# Side-chain swaps in a minibinder against poly(3-hydroxybutyrate) depolymerase

The target was poly(3-hydroxybutyrate) depolymerase from Mycobacteriales.

Target sequence: MGFLRTLIDWCARRYRTASDRTLVAGISNGAFMSHRLALECSERIAVFAAVAGALPADPTAVRPTHAVSAMLINGDADPLVPLAGGHSRHRGPNGEPRGRILGAAATAEHWASLDRYTGERTTVTTTGSRRVTAAHGIGDTAVTTWTVFGGGHTWPGVAVPEEWASTPGAASTLEFDATVEIHHFARPLVRPAARRLLPPRSEKENR

Starting binder: MSDVDFDALPPIEVDDPAVLDPFIFPYTEDGRDLIVYLQIRKLDDDRVEANITFVDPDADDGAIAPAPLTLYRR

Predicted complex (target, then binder):
Amino acid sequence: MGFLRTLIDWCARRYRTASDRTLVAGISNGAFMSHRLALECSERIAVFAAVAGALPADPTAVRPTHAVSAMLINGDADPLVPLAGGHSRHRGPNGEPRGRILGAAATAEHWASLDRYTGERTTVTTTGSRRVTAAHGIGDTAVTTWTVFGGGHTWPGVAVPEEWASTPGAASTLEFDATVEIHHFARPLVRPAARRLLPPRSEKENR
Amino acid sequence: MSDVDFDALPPIEVDDPAVLDPFIFPYTEDGRDLIVYLQIRKLDDDRVEANITFVDPDADDGAIAPAPLTLYRR
Repeated sequence: MGFLRTLIDWCARRYRTASDRTLVAGISNGAFMSHRLALECSERIAVFAAVAGALPADPTAVRPTHAVSAMLINGDADPLVPLAGGHSRHRGPNGEPRGRILGAAATAEHWASLDRYTGERTTVTTTGSRRVTAAHGIGDTAVTTWTVFGGGHTWPGVAVPEEWASTPGAASTLEFDATVEIHHFARPLVRPAARRLLPPRSEKENR
Repeated sequence: MSDVDFDALPPIEVDDPAVLDPFIFPYTEDGRDLIVYLQIRKLDDDRVEANITFVDPDADDGAIAPAPLTLYRR
């Protein structure tokens, strides 16, 4: 984590970016890492997107200091990261087993709880997908979960190679472009806002 | 070792005019020796992308990548 904090802060000096206006997005191993980065670097990661990833079944080890907005995208036919959770056949970058994971809904509820969500949910359903959004968490954060019907372990908007078209769990949707939708989601949510979860009065009392 | 001095890294030539700062360098974290491929790209006037790949030379099955970072201007 120190490497990424150093990089973000260096970019702020070099390119005049804001250290606390960072979006991270990834698929598969990158999605699992995006969850970890948001938990461990929440003071810098304002928004993340995770395609075909999840939280572990026991996500209690790390508590973020700031609320973080999340876009979670999962296919309901993903054979590696099951939508309903449980045992995952997905392997980490060193071949390590993922073990048990939270399903997509439970993952979203965990993030909404971390963000102290108090708003209503909105649902958009199409022929090919369902999107559920919990908005107005701390710092006006949002958690959205997007289920792709018949979708596999794939990035929406990217066609699979023809030689894999009949492979179970290789189906990708072209209904939307995940890259476009992730950036549309993130742009209003990376603005500076009071996202801190710890009260400043507690810090003063300890001093 | 998380104290990389990015200003001290040697430049690498690339053919993409959108690339602002490319780097390839060794990095050790938690006793693992990695190669970092880092590319900084301008997306537009408001956004910079940092694309990071960690390569474990003892593993042949691809890069260990966190997702790219999109960094928004002030």

All structures and binding effects here were predicted by computation, and none was measured at the bench.

## p.Phe25Met + p.Thr70Ser + p.Arg74Tyr

This mutant showed reduced predicted binding, so the starting binder remained the working design. Binder Met25 still rested on target Phe3, but Ser70, lacking threonine's methyl, stopped packing against target His183. Binder Tyr74 lost a backbone hydrogen bond to target Arg16. Either loss could have mattered.

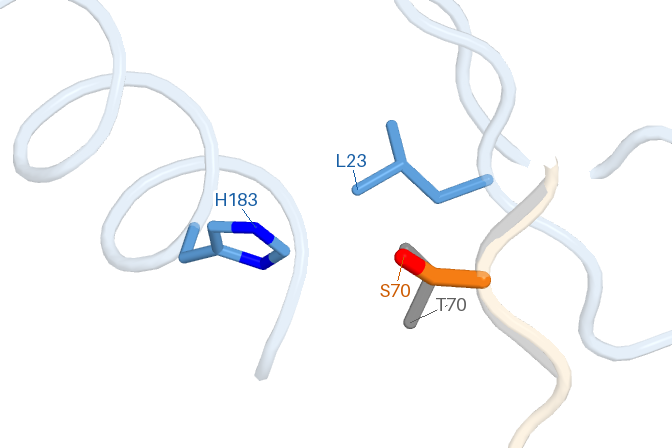
The p.Thr70Ser swap, old side chain gray and new orange, with target Leu23 and His183 in blue. Here and below, any dashes link polar atoms that lie close in one sampled model; a bond that most other predictions lack is treated as absent in the text.

## p.Asp21Glu

Built from the working design, p.Asp21Glu was predicted to be neither stronger nor weaker, and was not kept. The longer acid preserved the salt bridge to target Arg14 and hydrogen bond to Tyr15, which may have mattered more than the packing it lost against Arg14.

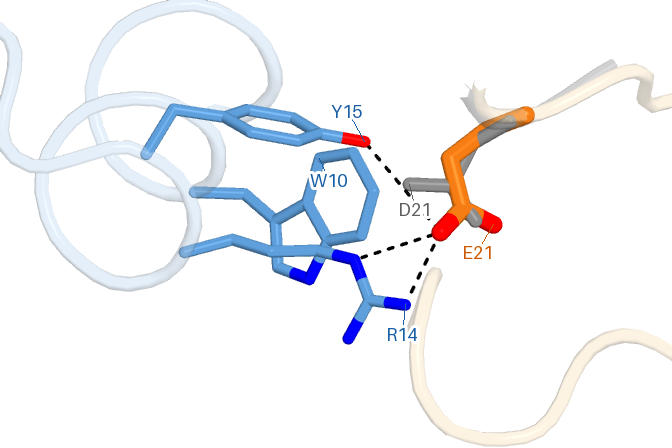
The p.Asp21Glu swap beside target Trp10, Arg14 and Tyr15.

## p.Tyr72Arg

With p.Tyr72Arg, the modelled complex seemed far more loosely bound, and the swap was dropped. Binder Tyr72, on strand 4, had made backbone hydrogen bonds to target Ala18 and Arg21 while lying against Arg21, Arg187 and Val190. The mutant could not be placed reliably, so repulsion from those target arginines was only a plausible explanation.

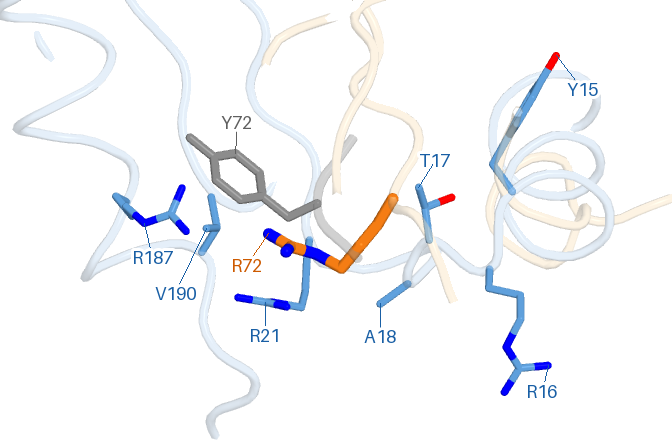
The p.Tyr72Arg swap laid onto the earlier pose, near target Ala18, Arg21, Arg187 and Val190.

## p.Pro68Thr

The prediction was that p.Pro68Thr strengthened binding, and this mutant became the working design. Both residues made a backbone hydrogen bond to target Ala25. Nearby, binder Ala65 gained contact with target Asn29, while binder Ala67 eased off target Ala25. Threonine suits a β-strand better than proline, so it may have helped strand 4 pair with the target's strand.

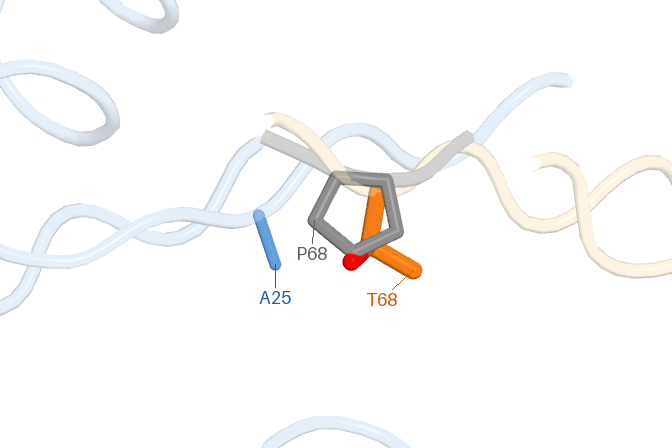
The p.Pro68Thr swap opposite target Ala25.

## p.Pro22Ala + p.Pro66Gln + p.Tyr72Ile

With these swaps, expected affinity rose sharply, and all three entered the working design. Binder position 22, on strand 1, had no lasting target contact before or after. Binder Gln66 brushed target Ala25, Gly26, Ile27 and Gly30, where proline had grazed only Gly30. Binder Ile72 kept its contacts with target Ala18 and Val190 but lost the hydrogen bond and packing with Arg21.

Elsewhere, binder Arg32, Phe54 and Leu69 gained packing against target Asn94, Met33 and Leu7, respectively, while some contacts disappeared, including binder Asp21's with target Trp10. Removing prolines may have made the strands more regular, but this mutant could not separate the swaps' effects.

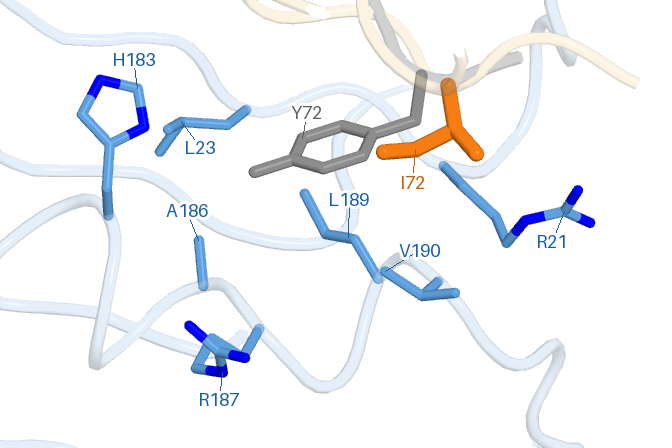
The p.Tyr72Ile swap among target Arg21, Leu23, His183, Arg187 and Val190.

## p.Leu71Tyr

The p.Leu71Tyr mutant showed weaker computed binding and was discarded. Tyrosine met the same target residues as leucine: Ile8, Cys11, Thr17 and Thr22. However, binder Ile52 lost target Leu4, and binder Leu69 lost target Leu7, suggesting that the bulkier ring disturbed neighboring packing against the target helix.

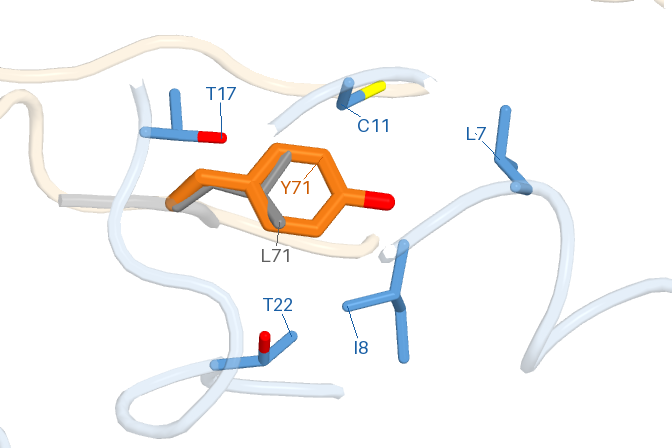
The p.Leu71Tyr swap amid target Leu7, Ile8, Cys11, Thr17 and Thr22.

## p.Val4Phe + p.Arg32Trp + p.Ala67Leu

This mutant was modelled as neither stronger nor weaker than the working design, which stayed in place. Binder Phe4 contacted target Phe3, as valine had. Binder Trp32 lay against target Pro93 and Asn94 without arginine's hydrogen bonds. Binder Leu67 reached target Leu4, Gly30 and Met33, but binder Ile52 lost target Phe3 and Leu4. Gains and losses may have cancelled.

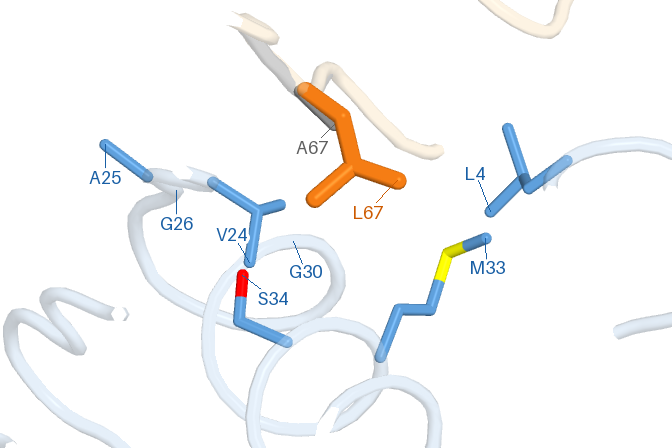
The p.Ala67Leu swap near target Leu4, Ala25, Gly30 and Met33.

## p.Asp7Trp + p.Tyr27Leu + p.Gln66His

With these swaps, the predicted complex seemed looser, and none was retained. In a binder loop, Trp7 traded aspartate's hydrogen bond to target Trp10 for packing against Thr6 and Trp10. Binder Leu27 still met target Phe3, while binder His66 no longer brushed target Ala25. Losing the hydrogen bond or the aromatic ring at binder position 27 might have been responsible.

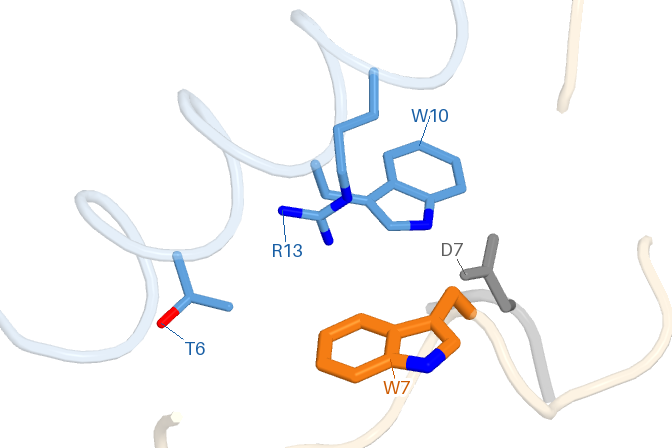
The p.Asp7Trp swap beside target Thr6, Trp10 and Arg13.

## p.Val36Ala + p.Leu43Glu + p.Phe54His

The calculation suggested that these swaps weakened binding, so they were dropped. Binder Ala36 settled against target Phe3, and binder Glu43 lost leucine's faint contact with target His183. Binder His54 kept target Phe3 and Met33 and added Met1. Elsewhere, binder Asp30 gained a salt bridge to target Arg36, but binder Phe6 and Leu69 lost target Phe3 and Leu7, respectively. Polar histidine may have suited this oily patch poorly, though it was never tested alone.

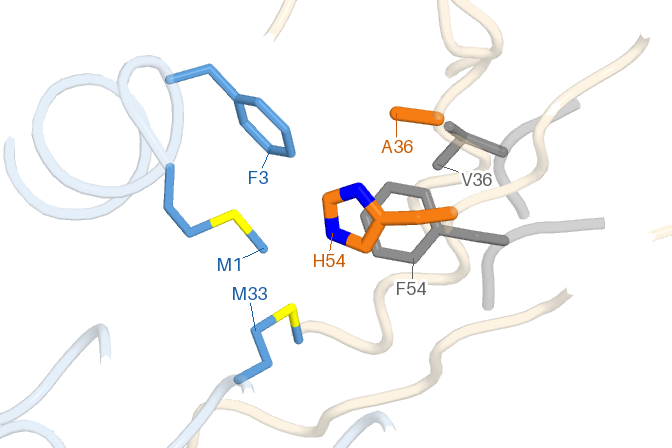
The p.Phe54His and p.Val36Ala swaps with target Met1, Phe3 and Met33.

## p.Ala67Ser

After p.Ala67Ser, expected affinity stayed put, as did the working design. Alanine had only grazed target Ala25. Serine also skimmed target Leu4, Gly30 and Met33, apparently too lightly to matter.

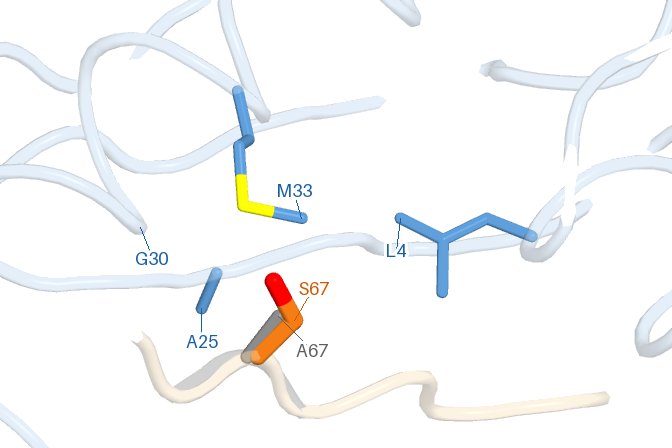
The p.Ala67Ser swap near target Leu4, Ala25, Gly30 and Met33.

## p.Asp21Glu, revisited

On the updated working design, p.Asp21Glu again showed unchanged predicted binding and was left out. Both acids formed a salt bridge with target Arg14 and a hydrogen bond with Tyr15, suggesting that the site accepted a carboxylate at either length.

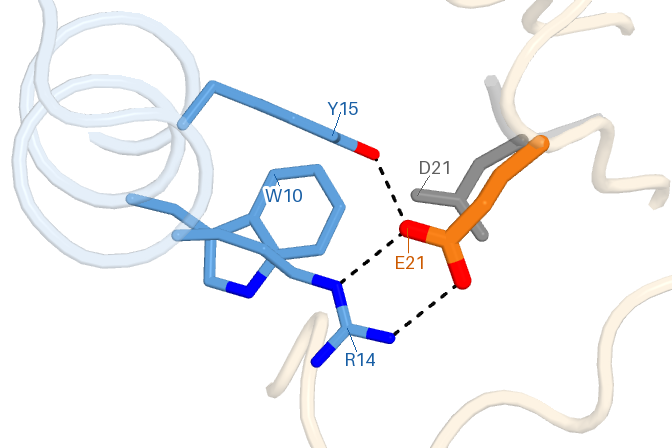
The p.Asp21Glu swap facing target Trp10, Arg14 and Tyr15.

## p.Ile72Tyr

Made from the working design, the p.Ile72Tyr reversion was computed to bind about equally well, so isoleucine stayed. Tyrosine restored the backbone hydrogen bond and packing with target Arg21, while binder Leu71 and Arg74 lost target Ile8 and Thr17, respectively. The tie suggested that the earlier large gain owed more to p.Pro22Ala, p.Pro66Gln or both than to isoleucine.

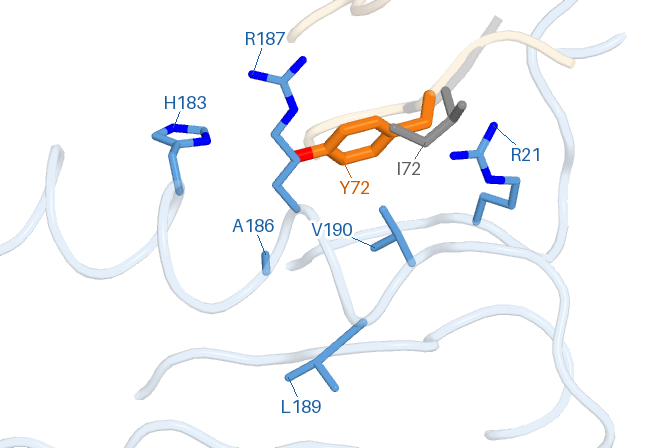
The p.Ile72Tyr swap among target Arg21, His183, Arg187 and Val190.

## p.Ile72Leu

With p.Ile72Leu, the modelled complex seemed just as tightly bound, and the swap was not adopted. Leucine kept the backbone bond to target Ala18 and contact with Val190, and added packing against Arg21. This position evidently tolerated several large, uncharged side chains.

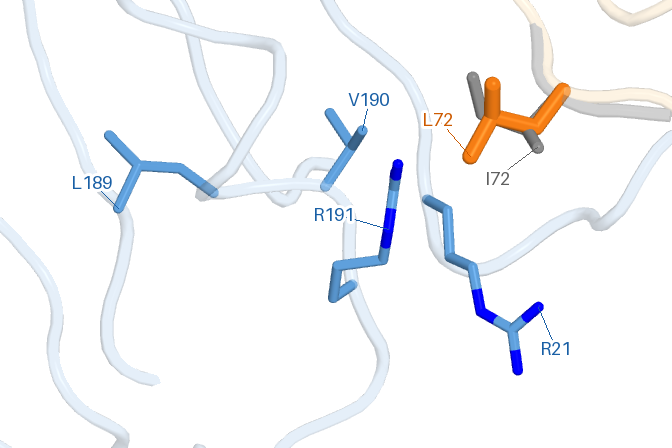
The p.Ile72Leu swap beside target Arg21, Leu189, Val190 and Arg191.

## p.Ser2Thr + p.Leu38Tyr + p.Val48Ala

The prediction was that this combination weakened binding, and it was set aside. Binder Thr2 picked up target Gly2 and Phe3, and binder Tyr38 reached target Trp10 as well as Leu7. Binder Ala48 lost valine's contact with target Thr17, and binder Leu71 lost target Ile8. A gap at Ala48 or crowding by Tyr38 could have outweighed the additions.

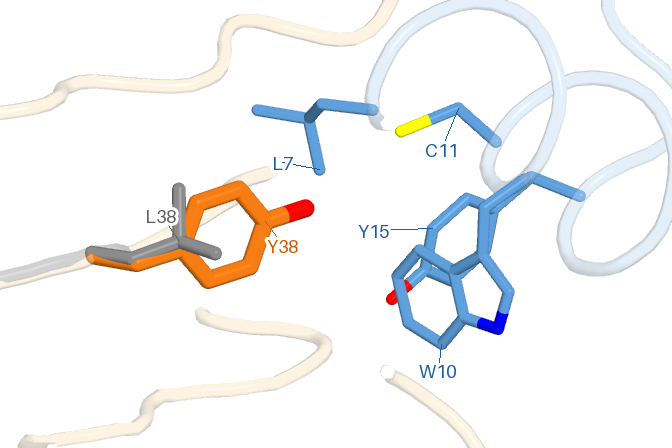
The p.Leu38Tyr swap with target Leu7, Trp10, Cys11 and Tyr15.

## p.Ile64Thr + p.Ala67Val + p.Arg73Glu

Following these swaps, expected affinity held steady, and the working design was unchanged. Binder Thr64 kept the backbone hydrogen bond to target Asn29 but lost Pro93. Binder Val67 gained target Gly30 and Met33, perhaps compensating. Binder Glu73, like arginine, only skimmed target Tyr15, Arg16 and Thr17, so reversing the charge produced no salt bridge.

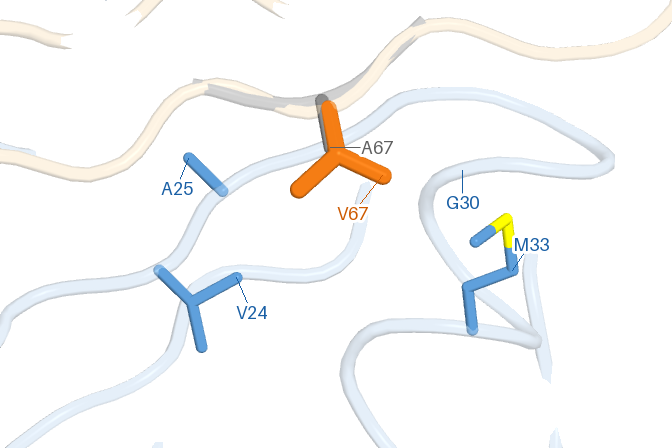
The p.Ala67Val swap near target Val24, Ala25, Gly30 and Met33.

## p.Val36Ile

The p.Val36Ile mutant showed essentially unchanged computed binding and was not kept. On binder strand 2, isoleucine turned a glancing contact with target Phe3 into steady packing. That ring already had many binder neighbors, so another may have added little.

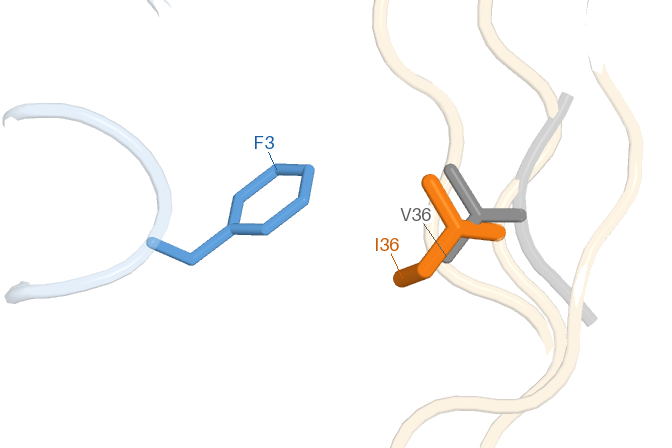
The p.Val36Ile swap beside target Phe3.

## Overall best: p.Pro22Ala + p.Pro66Gln + p.Pro68Thr + p.Tyr72Ile

This design was predicted to bind far better than the starting binder, with a confidently modelled interface.

Final sequence: MSDVDFDALPPIEVDDPAVLDAFIFPYTEDGRDLIVYLQIRKLDDDRVEANITFVDPDADDGAIAQATLTLIRR

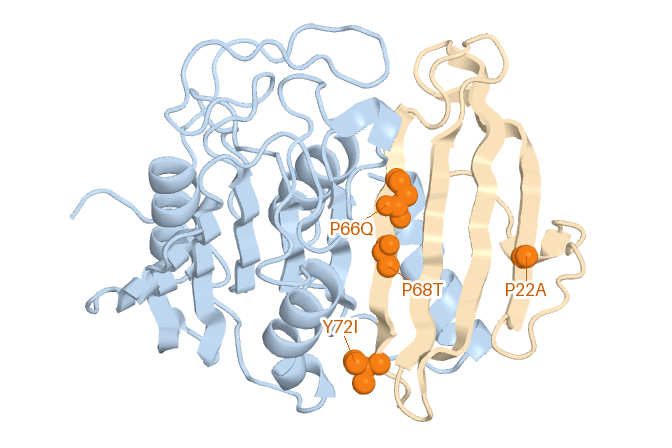
The whole final complex, target pale blue and binder pale orange, with side chains that differ from the start as orange spheres.

## What this target wanted from a binder

The predictions favored backbone pairing along binder strand 4 and the following loop, with Thr68, Thr70, Ile72 and Arg74 bonded to target Ala25, Leu23, Ala18 and Arg16, respectively. Both improvements replaced strand prolines, although only threonine at position 68 was shown to help alone.

They also favored hydrophobic cover for the target helix bearing Phe3, Leu7 and Trp10, supplied by binder residues including Phe6, Phe23, Phe25, Tyr27, Leu38, Ile52, Phe54 and Leu69. Binder position 71 did better with leucine than tyrosine, position 72 accepted tyrosine, isoleucine or leucine, and position 21 took either acid opposite target Arg14 and Tyr15.

The clearest thing to avoid was arginine at binder position 72. Histidine at 54, smaller side chains at 48 and 70, and tryptophan at 7 were suspect, but appeared only in combined mutants. Mutants that added bulk at binder positions 36 or 67 brought no predicted gain.